# Shaping a nanobody against a thioesterase domain-containing protein

The target is a thioesterase domain-containing protein from Lactobacillaceae.

Target sequence: MTVAKFLHLNAEILTAELVTVTLPITAQTKQPYGVVHGGINALIAEEAASLGANEALKAAGRLDEVAVGVDIQTHHLASVTQGVLEGRATPIKIGGRIQTWQVTIREMITDTETAFSTVTLTSMSRPK

Starting nanobody, numbered sequentially along the chain: QVQLAETGGGLVQPGGARTLSCAASESITSFYRIGWYRQAPGKPRELVAEIGKKGPATYGDSLKGRFTISRDNAANTVNLQMNNLAPEDTALYYCNAVVVRGLVAYQYWGQGTQVTVSS

Here is the predicted structure of the unmutated complex.
Amino acid sequence: MTVAKFLHLNAEILTAELVTVTLPITAQTKQPYGVVHGGINALIAEEAASLGANEALKAAGRLDEVAVGVDIQTHHLASVTQGVLEGRATPIKIGGRIQTWQVTIREMITDTETAFSTVTLTSMSRPK
Amino acid sequence: QVQLAETGGGLVQPGGARTLSCAASESITSFYRIGWYRQAPGKPRELVAEIGKKGPATYGDSLKGRFTISRDNAANTVNLQMNNLAPEDTALYYCNAVVVRGLVAYQYWGQGTQVTVSS
């Protein structure tokens, strides 16, 4: 079982130019005081950016490579306690080995921005 | 289940204008997001414009301010005004809506309306 399946993280739009993913807020996503754990924002950002970076590799014909996270910075903007989180990833720069993506995370019922992230990824050979 | 019906496509001359309309089977005031995507032959589907419950509309990067999305809550429609059309705008234009019910985000697509800009 992957972390994405465990947390019910789903890709809704999946292209080299735009990725949207959703993640329902449940007890497993919360910290002890009942708000969503800030690390969930970072997890959403890493997943959305990784999906987009892999789509960019496919679009460039680099089918034997995968994107691997190098660095993530997440700015937590608001706390939420219920609803569904959406991560929306778009590229900042698609380089030869290094890709940089930005991700906004929003709670979808209240339309509240919970975080903004940047994610840096590198390409490496696909495991056999 | 939300149904989306696009109208307003057709053939248009370069430099021309056209308005697309998307009629929804449910009230659009409750949608998380509704908007337009397009797909030209041999290209991936791309965002054209979308509007959420709050905040300003979001537009695709390549449109250079030529397109405007608006919603008409009374008519239960979302409209895309397209100005100064060029051959590269030739595509199938799809209405897309995202609705949250409980803990599930549902995504709905229309069948699309073709816009063809003649050269």

All structures and binding effects described here come from computation, not from measurement.

## The three loops and their target partners

What happens when the starting nanobody, the first template, takes R33E in CDR1 and G102N in CDR3? The candidate ranks far lower. The template's Arg33 forms a salt bridge with target Glu86 while sitting near the like-charged Arg88, and its Gly102 grazes target Val84 and Ile109. Glutamate may be repelled by Glu86, but the candidate has no reliable modelled position on the target, so neither change can be singled out.

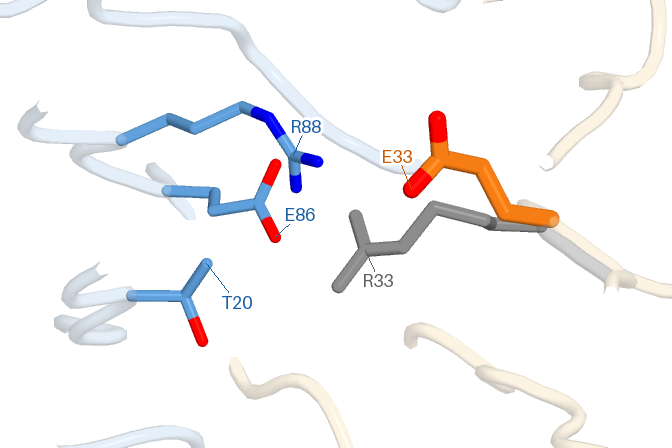
R33E beside target Thr20, Glu86 and Arg88, with the old side chain in gray, the new one in orange and target residues in blue. Here and below, any dashes link polar atoms that lie close in one sampled model; the text follows the consensus of the predictions, so the two can differ.

How do E50D and K54P in CDR2 fare alongside L103S in CDR3? Together they are predicted to be very harmful. Binder Glu50 pairs with target Arg88, and the shorter aspartate may not reach. Binder Lys54 hydrogen-bonds to target Asp111 through its backbone, which proline would constrain. Binder Leu103 only brushes the target around Pro24 and Val84. With the new complex uncertain, these remain possible explanations.

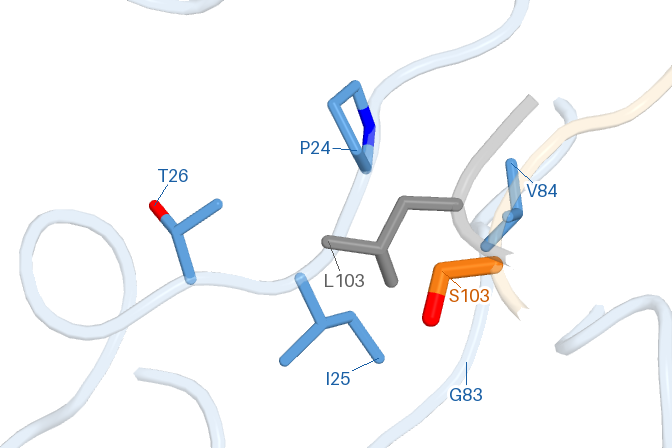
L103S near target Pro24, Ile25, Thr26, Gly83 and Val84.

What about Y32W in CDR1 with L103E? This candidate is expected to be a much weaker binder, and it finds no convincing placement. The template's Tyr32 hydrogen-bonds to target Glu86 and rests against Met108. Tryptophan keeps an aromatic surface but is bulkier and lacks the hydroxyl, while glutamate at 103 brings charge to a mostly nonpolar patch.

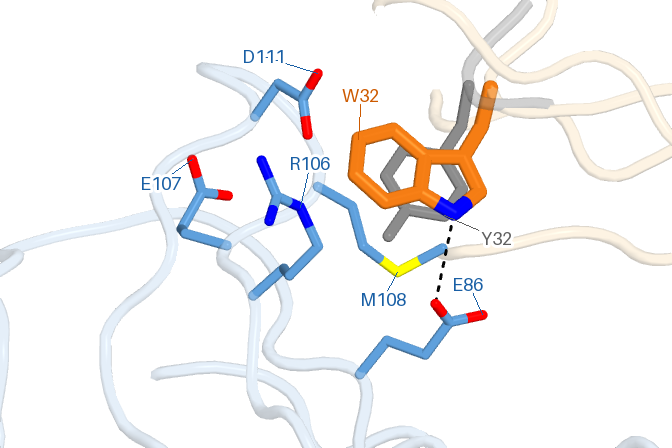
Y32W among target Glu86, Arg106, Met108 and Asp111.

How does Y32V do when paired with K53M in CDR2? It ranks lower. Binder Val32 still contacts target Met108 but loses the hydrogen bond to Glu86. Binder Lys53 bonds to the backbone of target Ile109, whereas Met53 merely skims that residue. Elsewhere, binder Lys54 loses its backbone bond to target Asp111, and framework Trp109 loses contact with target Ile13, suggesting that the wider interface loosens.

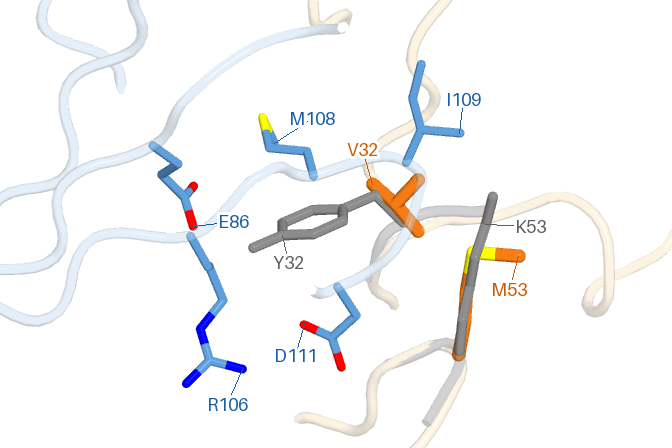
Y32V and K53M with target Glu86, Met108, Ile109 and Asp111.

And if Y32V comes with Q107K in CDR3? The predicted harm is large, and no dependable complex emerges. Valine again cannot supply the tyrosine's hydrogen bond. The template's Gln107 bonds to the backbone of target Glu12, and although lysine might seem suited to an acidic neighbor, there is no sign of such a pairing here.

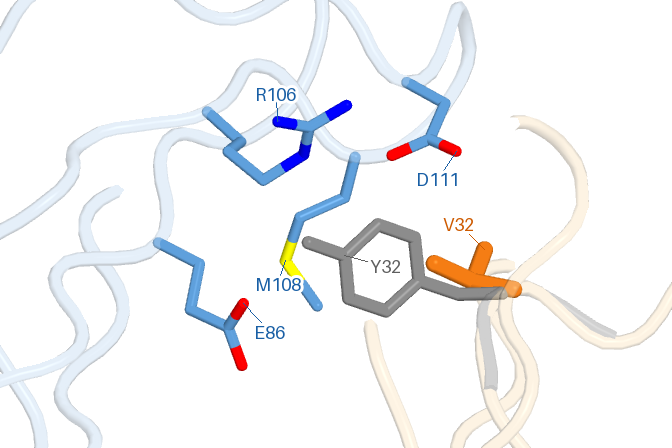
Y32V beside target Glu86, Arg106, Met108 and Asp111.

## Around target Glu86 and Arg88

What follows from combining R33H and E50S? The candidate falls far below the template. Binder Arg33 and Glu50 form salt bridges with target Glu86 and Arg88, respectively. Histidine is shorter than arginine and usually neutral, and serine has no charge, so both bridges are probably lost, though the modelled position is too uncertain to check.

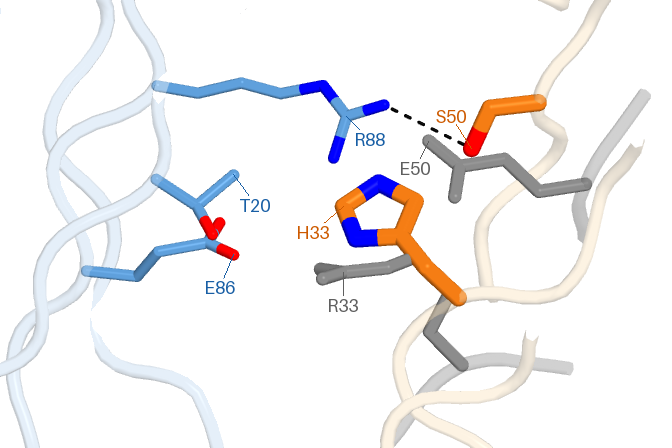
R33H and E50S facing target Thr20, Glu86 and Arg88.

How does the template respond to R33N, E50Q and L103I? A much weaker binder is expected. The two amides can form hydrogen bonds but cannot reproduce the charge pairing with target Glu86 and Arg88. Isoleucine keeps the lightly engaged binder position 103 hydrophobic. Lost charge is a plausible cause, although there is no trustworthy complex to confirm it.

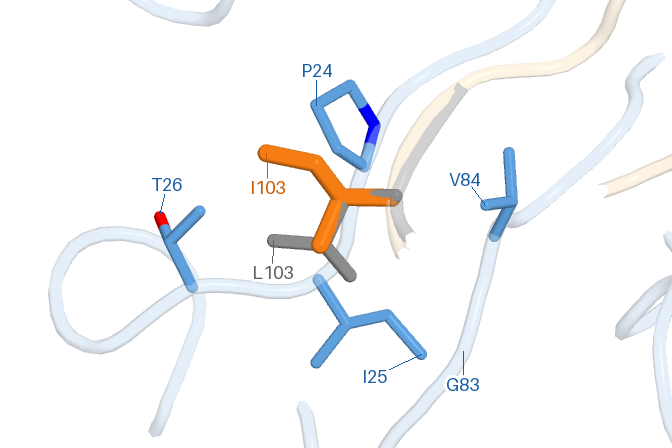
L103I near target Pro24, Ile25, Thr26, Gly83 and Val84.

Where do Y32D and the CDR3 changes A105S and Q107N leave the design? It ranks far lower, with its placement unresolved. Aspartate at binder position 32 would put an acid where tyrosine bonds to target Glu86. Serine adds polarity where binder Ala105 nestles against target Thr22 and Met108, and asparagine may be too short to preserve Gln107's bond to the target's Glu12 backbone.

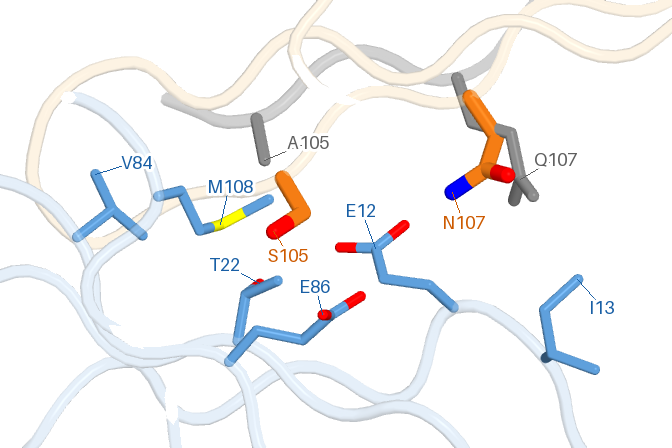
Q107N and A105S with target Glu12, Ile13, Thr22 and Met108.

What is the effect of Y32E plus R33L? The pair is predicted to be strongly harmful. In the template, both of these CDR1 residues engage target Glu86. The changes remove a hydrogen-bond donor and a positive charge and introduce a negative one, which may explain why the nanobody no longer settles into a clear position.

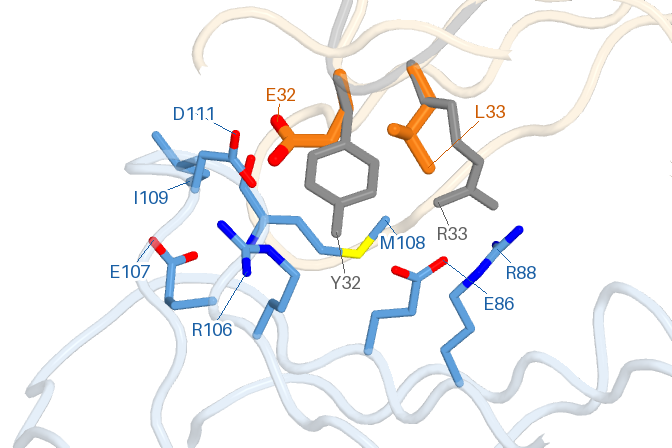
Y32E and R33L near target Glu86, Arg88, Arg106 and Met108.

## CDR2 and its surroundings

What happens with G52F and K53M, both in CDR2? The candidate ranks higher and becomes the template. Binder Gly52 had no steady contact, whereas Phe52 lies against target Arg88 and Arg106, and aromatic rings often sit well against arginine side chains. Binder Met53 gives up the bond to the target's Ile109 backbone and leans on Asp111. The new ring is a plausible source of the gain, but it is not tested alone.

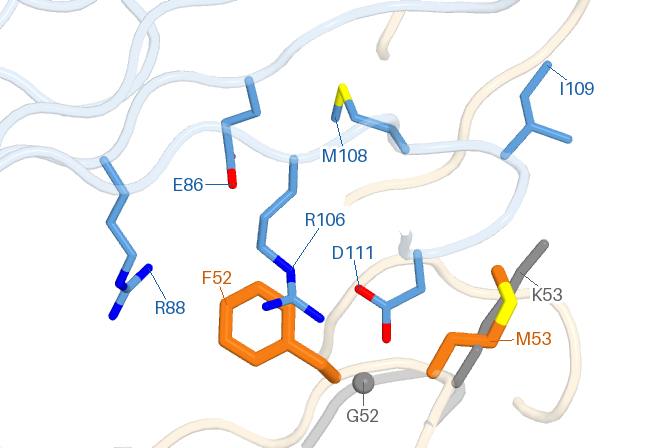
G52F and K53M with target Arg88, Arg106, Ile109 and Asp111.

How do M53K and Q107R fare on this template? They are predicted to do great harm, leaving no reliable complex. The template's Met53 contacts target Asp111, and its Gln107 bonds to the backbone of target Glu12. Both changes put positive charge near acidic residues, and Lys53 was present at the start, so the contacts do not explain the result.

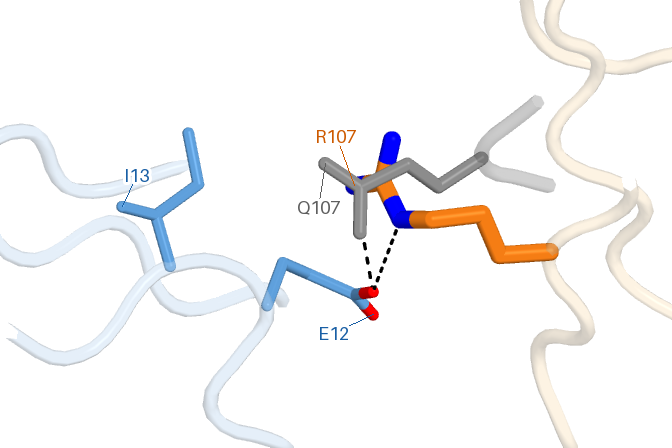
Q107R beside target Glu12 and Ile13.

What does Y32M with F52L do? This candidate ranks far lower. Both binder positions stay hydrophobic but lose their rings. Methionine cannot copy the tyrosine's hydrogen bond to target Glu86, and leucine offers no flat face to target Arg88 and Arg106. Hydrophobicity alone may be insufficient, though the uncertain placement prevents separating the two effects.

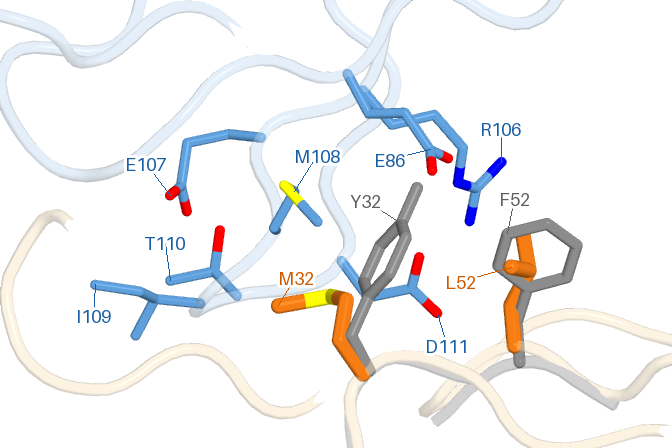
Y32M and F52L among target Glu86, Arg106, Met108 and Asp111.

What comes of R33L and E50Q together with T58K in CDR2? The expected result is a far weaker binder with no well-defined position on the target. The first two changes remove the charges that pair with target Glu86 and Arg88. Binder Thr58 lightly contacts Arg88, so lysine there could add repulsion just as that arginine loses its acidic partner.

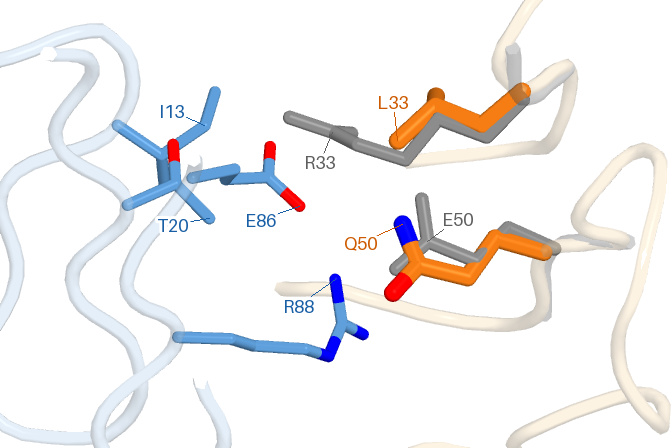
R33L and E50Q with target Thr20, Glu86 and Arg88.

## CDR1 and the tip of CDR3

How does Y32T perform with L103V? It ranks well below the template, without a credible bound arrangement. Threonine retains a hydroxyl at binder position 32, but on a side chain probably too short to reach target Glu86 as tyrosine does. Valine also trims binder Leu103, whose contact with the target is only glancing.

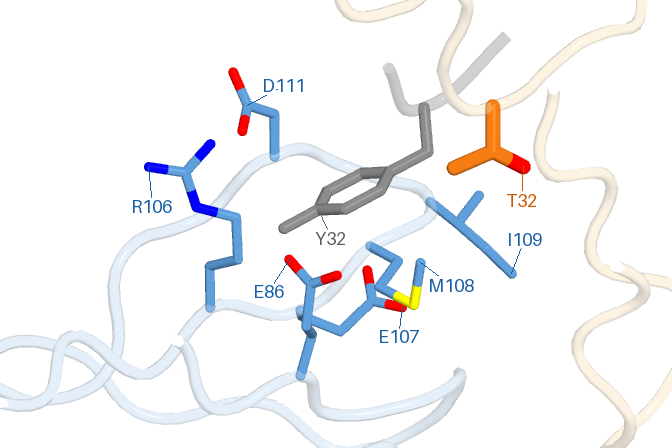
Y32T near target Glu86, Arg106, Met108 and Ile109.

What if Y32E is joined by V104R in CDR3? The combination is predicted to be very harmful. Glutamate again replaces the binder's aromatic hydrogen-bond donor with a charge that could repel target Glu86. Binder Val104 just grazes target Val84, a nonpolar residue offering arginine no charge partner. The modelled complex is too doubtful to show which matters more.

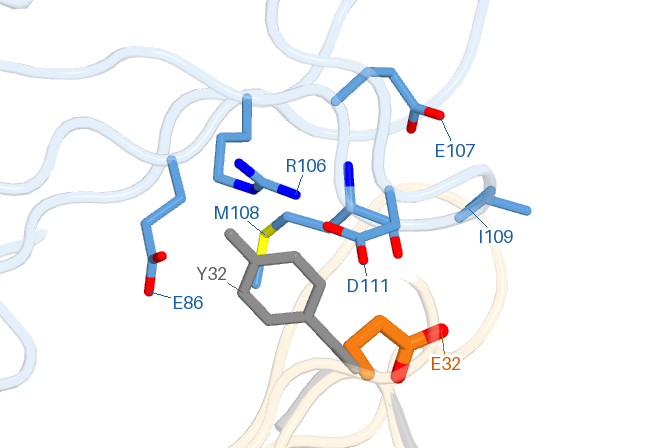
Y32E beside target Glu86, Arg106, Met108 and Asp111.

How do R33F and L103G work out? A much weaker binder is expected, again with no settled position. Phenylalanine at binder position 33 trades the salt bridge to target Glu86 for a bulky ring that may fit poorly. Glycine removes Leu103's light contacts and could make CDR3 floppier, so loop shape may matter as well.

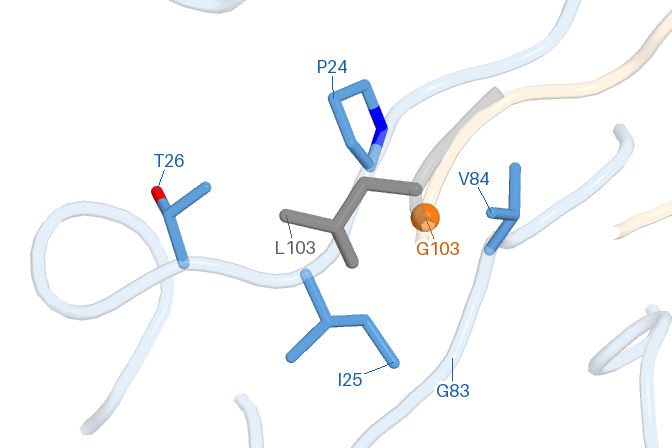
L103G near target Pro24, Ile25, Thr26, Gly83 and Val84.

## From target Asp111 across to Glu12

What is the result of M53K, P56G and T58I, all in CDR2? The candidate ranks higher, and all three changes carry into the new template. Binder Lys53 recovers its hydrogen bond to the target's Ile109 backbone while keeping the contact with Asp111. Binder Ile58 rests against target Arg88, which threonine only brushed, perhaps covering the arginine's hydrocarbon stem. Neither proline nor glycine at binder position 56 makes a steady contact, so any effect there is probably through loop flexibility. The credit cannot be divided among them.

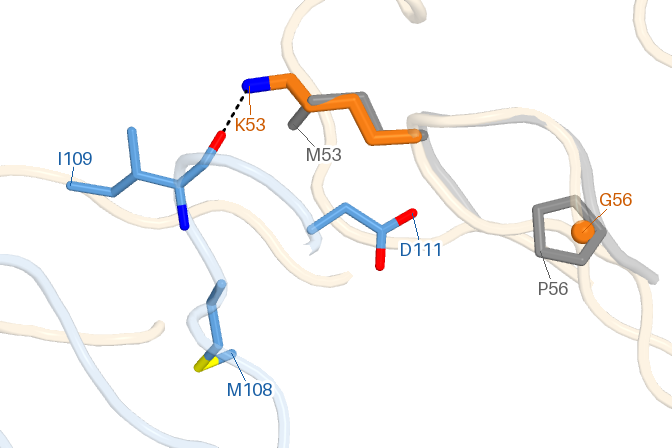
M53K and P56G with target Met108, Ile109 and Asp111.

What happens when this template takes R33T and Q107R? The pair is predicted to be helpful, and both changes are kept. Binder Arg107 forms a salt bridge with target Glu12 and lies against Ile13, replacing glutamine's bond to the backbone. Binder Thr33 gives up the bridge to target Glu86 and only skims Arg88, but it also removes a positive charge from beside that arginine, which may offset the loss. Binder Phe52 gains contact with target Asp111, and Lys53 fits more closely against Ile109. The Arg33 bridge is therefore dispensable in this setting. Q107R also appeared in a candidate that ranked far lower, so its value seems to depend on the surrounding sequence.

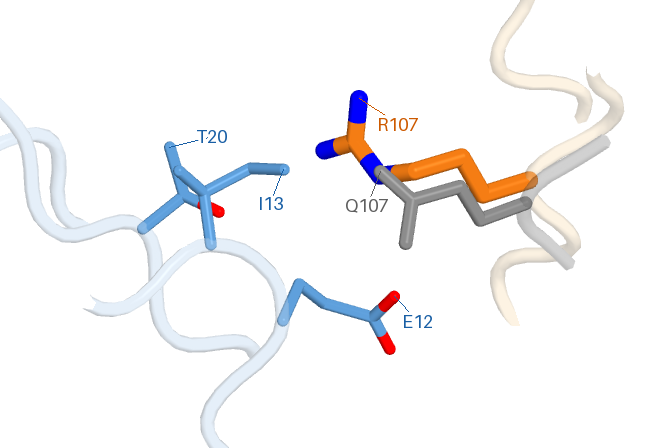
Q107R with target Glu12, Ile13 and Thr20.

## What this target wants from a binder

The best design carries R33T, G52F, P56G, T58I and Q107R. It ranks far higher than the starting nanobody, and its interface is predicted with confidence.

Final sequence: QVQLAETGGGLVQPGGARTLSCAASESITSFYTIGWYRQAPGKPRELVAEIFKKGGAIYGDSLKGRFTISRDNAANTVNLQMNNLAPEDTALYYCNAVVVRGLVAYRYWGQGTQVTVSS

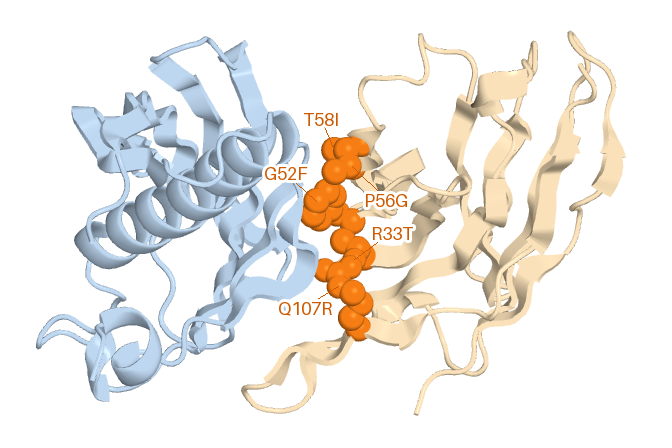
The whole final complex, with the target in pale blue, the binder in pale orange and side chains that differ from the start as orange spheres.

The predictions favor a binder that surrounds target Arg88 with an acid at position 50, an aromatic ring at 52 and a hydrophobic side chain at 58. Beside them, binder Tyr32 supplies a hydrogen bond to target Glu86 and a ring against Arg106 and Met108. Binder Lys53 and Lys54 hold the edge at target Ile109 and Asp111, although methionine can also be accommodated at 53.

Nonpolar side chains complete the interface. Binder Val100 meets target Val84, Met108 and Ile109, and binder Ala105 also meets Met108. Framework Tyr37 and Trp109 cover target Ile13, while framework Leu47 meets target Leu18. In the final setting, the predictions also favor arginine at binder position 107, paired with target Glu12, together with a small neutral threonine at 33.

The predictions argue against replacing binder Tyr32 or Glu50, and against placing like charges beside target Glu86 or Arg88. Binder Leu103 also deserves caution despite its light contacts, since every candidate that alters it ranks far lower. All these changes come with others, so the warnings reflect patterns across candidates rather than isolated effects.